Scientist: The target is a Mut7-C RNAse domain-containing protein from Candidatus Rokubacteria bacterium.

Its sequence is: MRRRAAVPKPPTPRLAPLSERIGVLLRRAQPFAYCDACLADYFVAPLSAAQRAARLVGATDGFSRKLRRCRTCHELTDVTWRVRPVSSFLSWGSRGA

The starting minibinder is: QARKLTEEEYREAKEAFRELGLPDFDQYRKEQQQEMGLSREDFEEVFAFEILTFLRRRRRRRAA

A model of the two together, with the target as the first chain:
């Protein structure tokens, strides 16, 4: 009567997508910029996956992606960073000074 | 997982800096914390990120 298979272990919770994890890191690290290889090494991901994820982050409002030197490895390559938010007080420097 | 350097990772970084003739790691950490101007929590994670990236690349080079 009881032929149920052993109860399978519940699945381990999955990590957030790599692009989300990169975005979180870059928000905490703002305004510093890092290359795909450094991000790949940190998140233990294939370089191609980190590159795709970082391109997605760089296309997101509040982030930038350009050819610059990486803060960690100093290579001149594509880097991604969080643009520091500008408060209305700080953004008035050239106008109201 | 790697939001902060573990004690083992910290010791590995100190040894790597010594082997490469780089400045004292404890002093390096202090200087980076001052230069980056991040909150303590943000610095801990970002510094861990930078150091772990360095250590993982070094391990690959030594293994090759």
């Amino acid at each position: 009567m009881r032929r149920r298979a052993a109860v399978p272990k519940p699945p381990t919770p999955r990590l957030a997508p790599l692009s989300e994890r990169i975005g979180v890191l870059l928000r905490r690290a703002q305004p510093f910029a890092y290359c795909d290889a450094c991000l790949a090494d940190y998140f233990v991901a294939p370089l191609s996956a980190a590159q795709r994820a970082a391109r997605l982050v760089g296309a997101t409002d509040g982030f930038s992606r350009k050819l610059r030197r990486c803060r960690t490895c100093h290579e001149l390559t594509d880097v991604t960073w969080r643009v520091r938010p500008v408060s209305s007080f700080l953004s008035w420097g050239s106008r109201g000074a | 997982q790697a939001r902060k350097l573990t004690e083992e990772e910290y010791r590995e970084a100190k040894e790597a800096f010594r082997e490469l003739g780089l400045p004292d790691f404890d002093q390096y950490r202090k200087e980076q914390q001052q230069e980056m101007g991040l909150s303590r929590e943000d610095f801990e994670e970002v510094f861990a990120f930078e150091i772990l990236t360095f250590l993982r690349r070094r391990r690959r080079r030594r293994a090759a």

Colleague: All structures and outcomes here come from comparing computed models, not from measurements.

Scientist: What does E41->Y + A48->K do to the starting binder?

Colleague: The modelled interface deteriorates. In the parent, meaning the best design so far, binder E41 only grazes target R28, and binder A48 grazes target Y42. The mutant cannot be placed reliably on the target, and I can't separate the effects of the two changes.

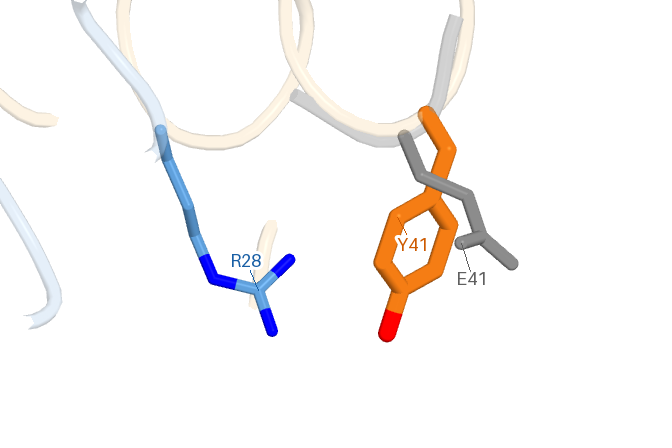
Binder change E41->Y beside target R28, with the old side chain gray, the new one orange and the target's residues blue. In every panel, a dashed line is a polar contact in that particular model; a bond that most other predictions lack is treated as absent in the text.

Scientist: And E41->A alone?

Colleague: That also makes the modelled interface deteriorate, and no dependable placement emerges. The glutamate has little direct contact to lose. Its negative charge may help near the positive target R28, but that is an inference.

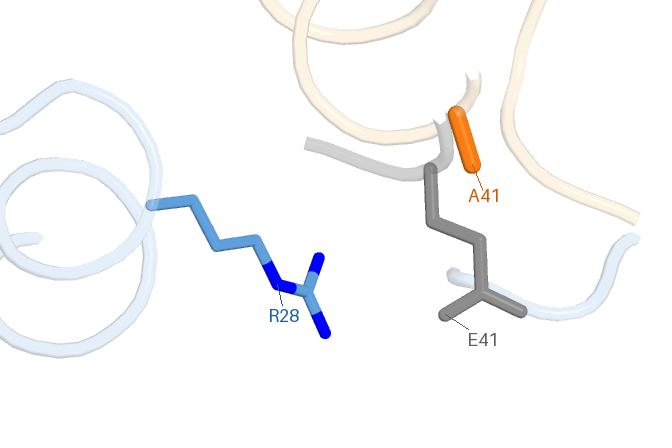
Binder change E41->A, shown with target R28.

Scientist: What about A2->F?

Colleague: The modelled interface deteriorates, so the starting design remains the parent. Binder A2 lies in a loop near the N-terminus and makes no consistent contact with the target. The mutant's position is uncertain, and the contacts don't explain the loss.

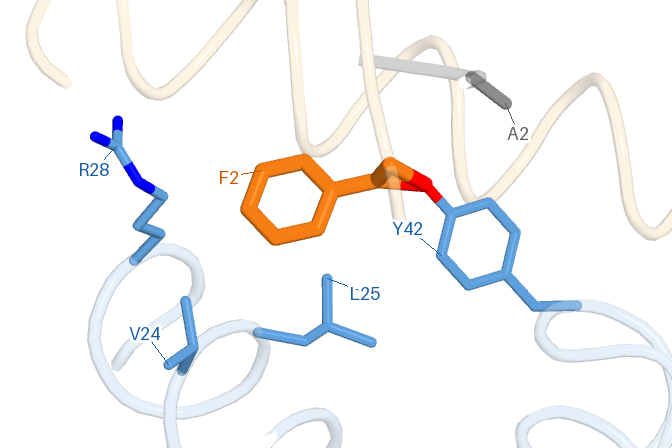
Binder change A2->F near target V24, L25, R28 and Y42.

Scientist: How does R40->P + E50->H fare?

Colleague: The modelled interface improves greatly, and this mutant becomes the parent. Both positions are in the binder's third helix, where residue 40 has no regular target partner as either arginine or proline. Binder E50 lies against target Y34, hydrogen-bonds to it and forms a salt bridge with target R71. Histidine keeps both interactions with Y34, gives up the salt bridge and rests against target T72.

Elsewhere, binder E35 now pairs with target R71, while binder M36 loses contact with that arginine. Binder E45 gains packing against target L25 and a hydrogen bond to target Y42. A ring that can both pack and hydrogen-bond plausibly suits position 50, but the proline could matter too, perhaps by shaping the helix's beginning.

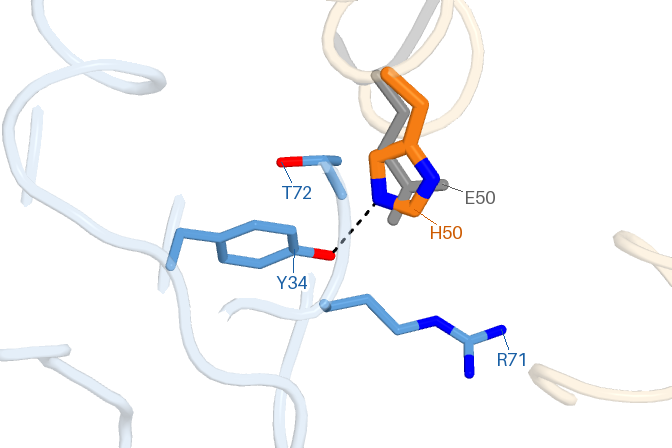
Binder change E50->H among target Y34, R71 and T72.

Scientist: On that parent, what happens with R29->L + D42->E + V46->I?

Colleague: There is a large deterioration in the modelled interface. Binder R29, in the second helix, has no lasting target contact. In the third helix, binder D42 rests on target R28 and binder V46 on target A29. Both replacements there add a carbon, so crowding is possible, but the mutant has no trustworthy placement and no single change can be blamed.

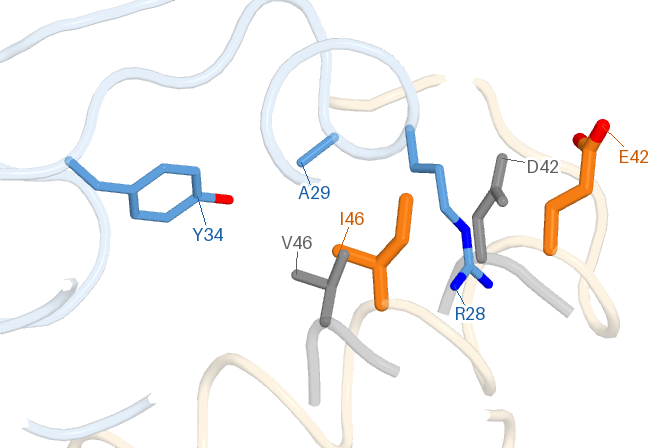
Binder changes V46->I and D42->E, with target R28, A29 and Y34.

Scientist: What comes of T53->V?

Colleague: A large improvement in the modelled interface, and the change is carried forward. Binder T53, in the third helix, packs against target C38. Valine keeps that contact and adds target D41 and Y42, although binder Q32 loses its hydrogen bond to target R71. Valine has nearly the shape of threonine, with a methyl in place of the hydroxyl. The likely lesson is that this spot prefers a nonpolar group, which avoids the cost of taking a hydroxyl out of water.

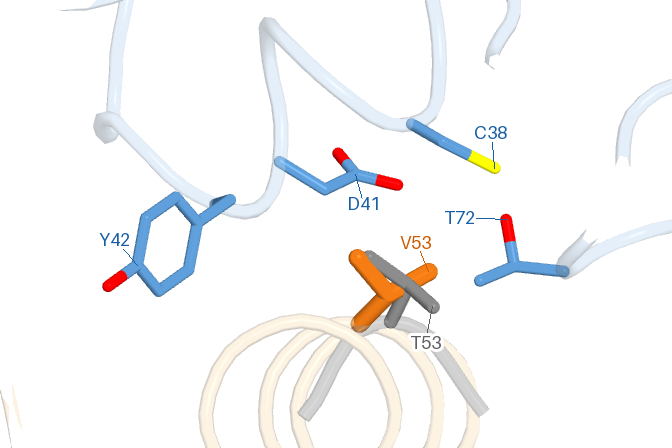
Binder change T53->V, with target C38, D41, Y42 and T72.

Scientist: And A2->L + Q34->R?

Colleague: The modelled interface holds about level, so the parent stays. Binder A2 just brushes target R28, whereas leucine lies against target L25, R28 and Y42. Binder position 34, in the second helix, makes no stable contact either way. The bond from binder Q32 to target R71 returns, but binder R3, D42 and E45 lose their packing against target Y42, R28 and L25, respectively. The leucine seems to take over surface that the binder already covers.

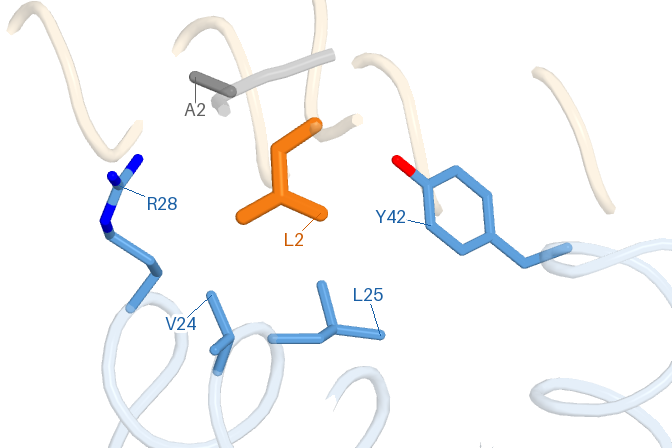
Binder change A2->L beside target V24, L25, R28 and Y42.

Scientist: What does L52->M do?

Colleague: It leaves the modelled interface essentially unchanged and isn't kept. Leucine and methionine at this third-helix position both lean on target Y42, so either hydrophobic side chain appears adequate. Binder Q32 regains its hydrogen bond to target R71, while binder E45 loses its own to target Y42.

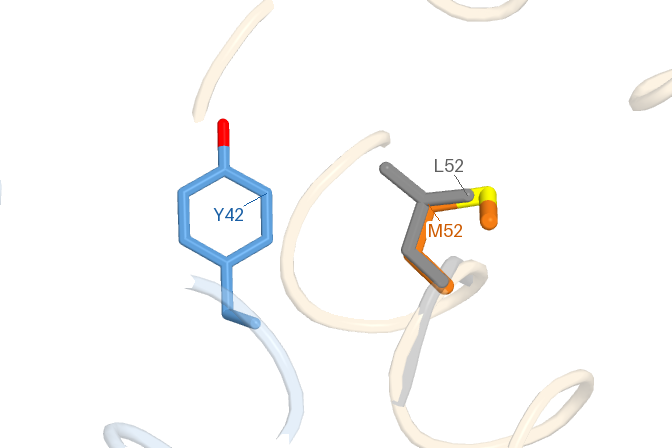
Binder change L52->M next to target Y42.

Scientist: How about V46->Y?

Colleague: The modelled interface deteriorates sharply. In the parent, binder V46 fits against target R28 and A29, but with tyrosine the binder finds no convincing position. Alanine's tiny side chain lets another helix approach closely, so I infer that there is too little room opposite it for an aromatic ring.

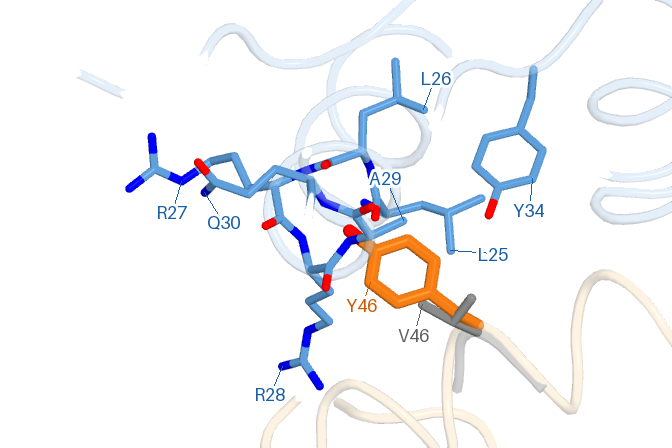
Binder change V46->Y laid onto the parent's pose, with target residues including R28, A29, Q30 and Y34.

Scientist: What is the result of M36->L + F49->Y + R57->T?

Colleague: Here the modelled interface deteriorates greatly, and the binder shifts. In the parent, binder F49 extends from the third helix into a largely hydrophobic patch of target L25, Y34, C38, L39 and Y42. Tyrosine instead meets target L25, R28 and A29. Binder T57 touches target C38 and D41, but cannot form the arginine's salt bridge with D41. In the second helix, binder L36 keeps the methionine's contact with target F32 and adds target P31.

Binder Q32, V46 and H50 also settle against target F32. The patch may accept tyrosine's hydroxyl poorly, though any of the three changes could contribute.

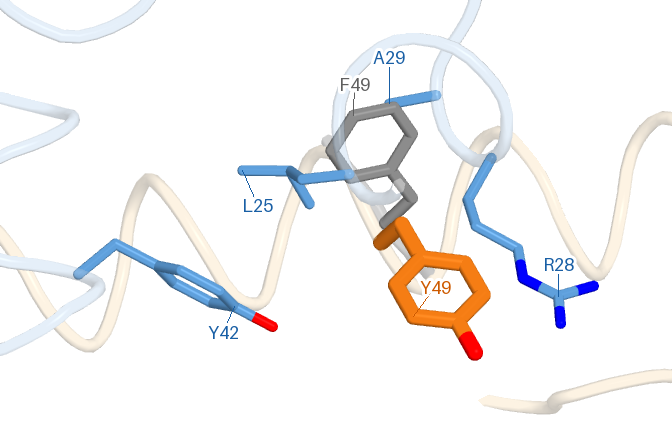
Binder change F49->Y with the parent laid onto the new pose, showing target L25, R28, A29 and Y42.

Scientist: And F49->Y + R57->H?

Colleague: Again the modelled interface deteriorates severely, this time without a reliable placement. Histidine is shorter than arginine and mostly uncharged, so it is an unlikely substitute in the salt bridge to target D41. Both mutants with tyrosine at binder position 49 also remove binder R57, so I can't tell the cost of the hydroxyl from that of the lost charge.

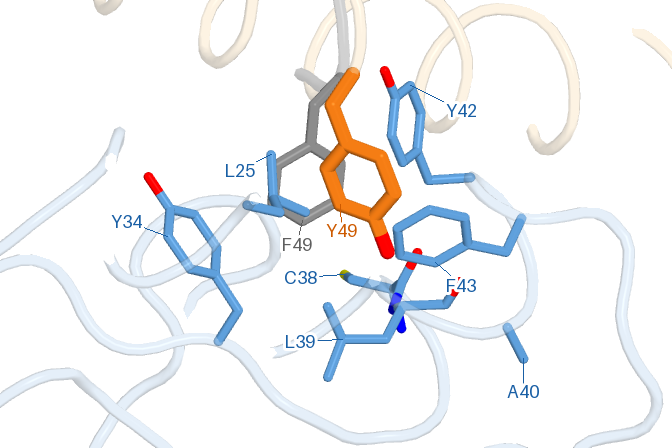
Binder change F49->Y laid onto the parent's pose, with target residues including L25, Y34, C38, L39 and Y42.

Scientist: Where does E41->S + F49->I + R60->H lead?

Colleague: To a steep deterioration of the modelled interface, with the binder's position unresolved. Binder E41 has no persistent contact in this parent, but binder F49 fills the hydrophobic patch and binder R60, late in the third helix, pairs with target D41. Isoleucine is nonpolar yet lacks the ring's reach and flat face. Poorer filling and a lost salt bridge are both plausible causes.

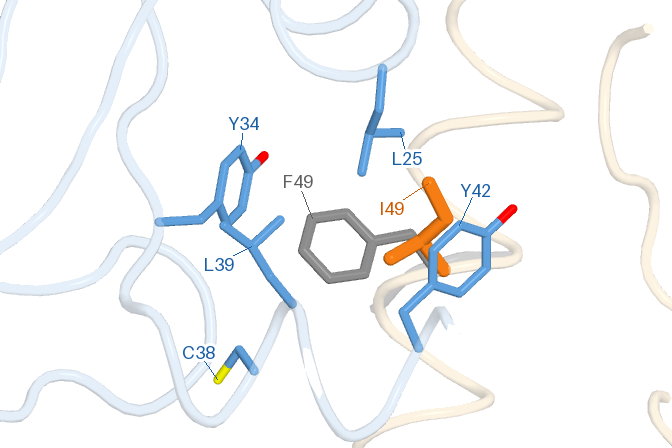
Binder change F49->I laid onto the parent's pose, among target L25, Y34, C38, L39 and Y42.

Scientist: What about A2->G + V46->T + F49->I?

Colleague: The modelled interface deteriorates heavily, and the binder sits in a different arrangement. None of the new residues holds a steady target contact. Binder position 2 loses its faint touch on target R28, position 46 leaves target R28 and A29, and position 49 leaves the hydrophobic patch. Making one packing residue polar while shrinking another a turn away could undermine that helix face, though their shares are unknown.

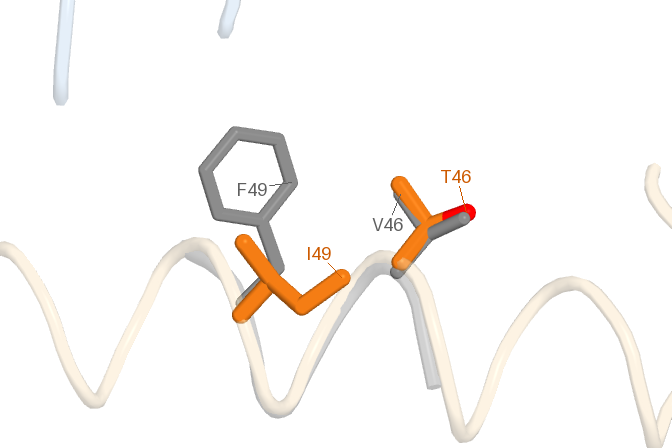
Binder changes F49->I and V46->T with the parent laid onto the new pose, where no target residue is near enough to draw.

Scientist: What does A2->L do by itself?

Colleague: The modelled interface is about the same, and the parent is retained. Leucine again replaces a glancing contact with target R28 by packing against target L25, R28 and Y42, and binder Q32 bonds to target R71. Meanwhile binder R3 loses target Y42, and binder E45 loses both its packing against target L25 and its hydrogen bond to target Y42. Gains and losses apparently cancel.

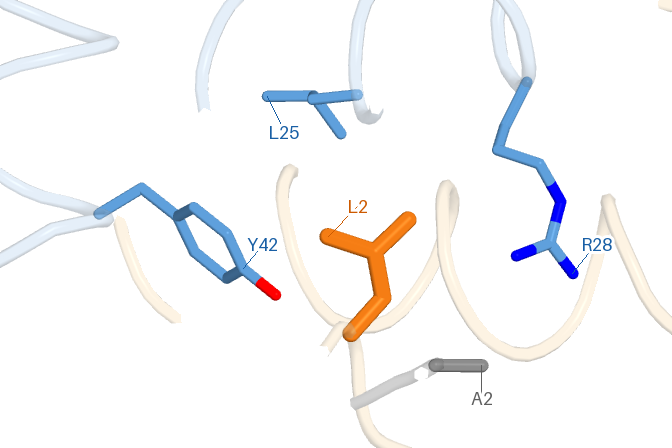
Binder change A2->L, with target L25, R28 and Y42.

Scientist: How does Q32->E + F49->N + V53->A turn out?

Colleague: It brings a major deterioration of the modelled interface, and no credible placement. Binder Q32 only skims target R71 in the parent, while binder F49 and V53 cover the surface around target C38 and Y42. Asparagine is smaller and more polar than phenylalanine, and alanine lacks valine's branches, so lost hydrophobic packing is a reasonable guess. Any attraction between the new glutamate and target R71 fails to rescue the mutant.

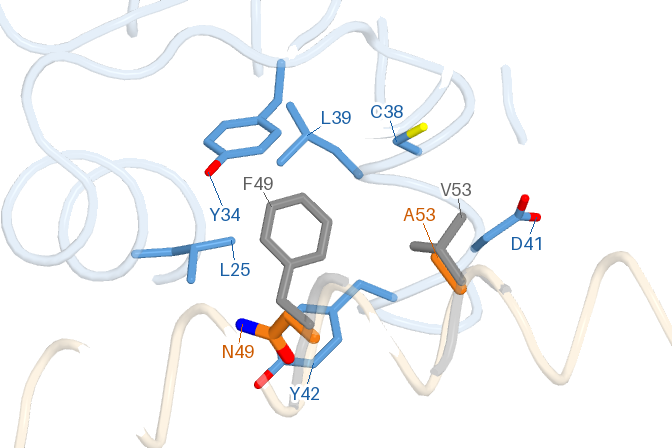
Binder changes F49->N and V53->A laid onto the parent's pose, with target L25, Y34, C38, L39, D41 and Y42.

Scientist: And A2->L + E45->I + R58->Y?

Colleague: The modelled interface improves, making this the new parent. Where binder A2 hardly reaches target R28, leucine packs against target V24, L25 and Y42. In the third helix, binder E45 touches target L25, forms a salt bridge with target R28 and hydrogen-bonds to target Y42, whereas isoleucine merely brushes R28. Binder position 58 has no consistent target contact before or after. Binder Q32 recovers its bond to target R71, while binder R3 loses target Y42 and binder F49 loses target C38.

Since A2->L alone is neutral, at least one of its companions matters. Perhaps removing the glutamate lets the leucine settle better on the surface they share.

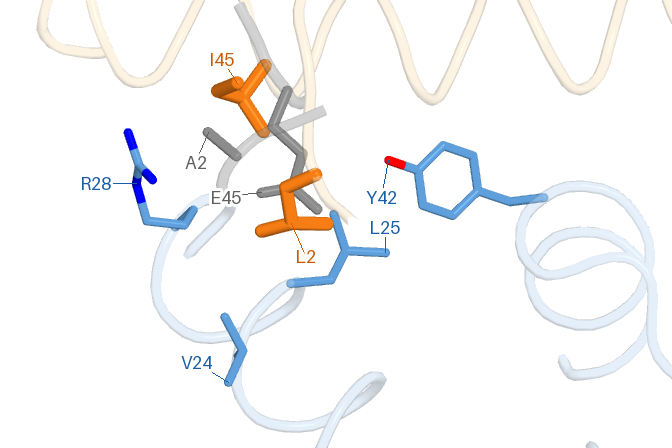
Binder changes A2->L and E45->I, with target V24, L25, R28 and Y42.

Scientist: What happens with E41->D + F49->V?

Colleague: The modelled interface deteriorates by a wide margin, so neither change is kept. Binder position 41 grazes target R28 with either acid. At binder position 49, valine still meets target L25 and Y42 but loses phenylalanine's contact with target Y34. That lost reach is the likelier cause, although it isn't isolated.

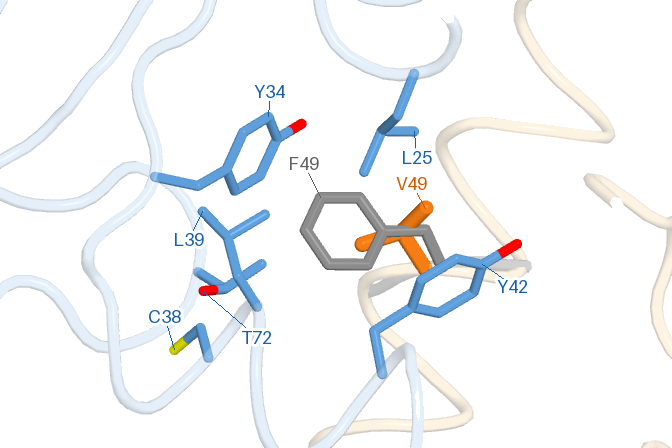
Binder change F49->V, with target L25, Y34, C38, L39, Y42 and T72.

Scientist: Which design is best overall?

Colleague: The one carrying A2->L + R40->P + E45->I + E50->H + T53->V + R58->Y. Its interface is confidently predicted and greatly improved over the starting model.

Its sequence is: QLRKLTEEEYREAKEAFRELGLPDFDQYRKEQQQEMGLSPEDFEIVFAFHILVFLRRYRRRRAA

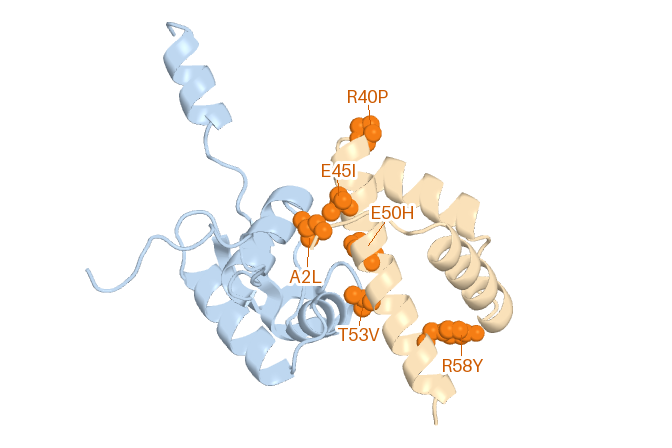
The final complex, with the target pale blue, the binder pale orange and side chains that differ from the start as orange spheres.

Scientist: So what does this target want from a binder?

Colleague: The predictions favor a helix with a nonpolar center. Binder F49 lies against target L25, Y34 and Y42, with a compact V46 opposite target R28 and A29. Valine is preferred over threonine at binder position 53, beside target C38, and that is the clearest gain from a single change. Leucine or methionine serves at binder position 52.

Around that center, the models favor polar partners: binder H50 at target Y34 and T72, binder D42 at target R28, binder Q32 and E35 at target R71, and binder R56, R57 and R60 at target D41. Binder M36 and L38 cover target F32, and binder L2 covers target V24 and L25. The gain with binder H50 is seen only alongside P40, and that with L2 only alongside I45 and Y58.

The predictions argue against tyrosine at binder position 46 and, at least in the starting design, phenylalanine at 2 or alanine at 41. They also favor leaving binder F49 alone: every mutant that replaces it deteriorates greatly, although each carries other changes too.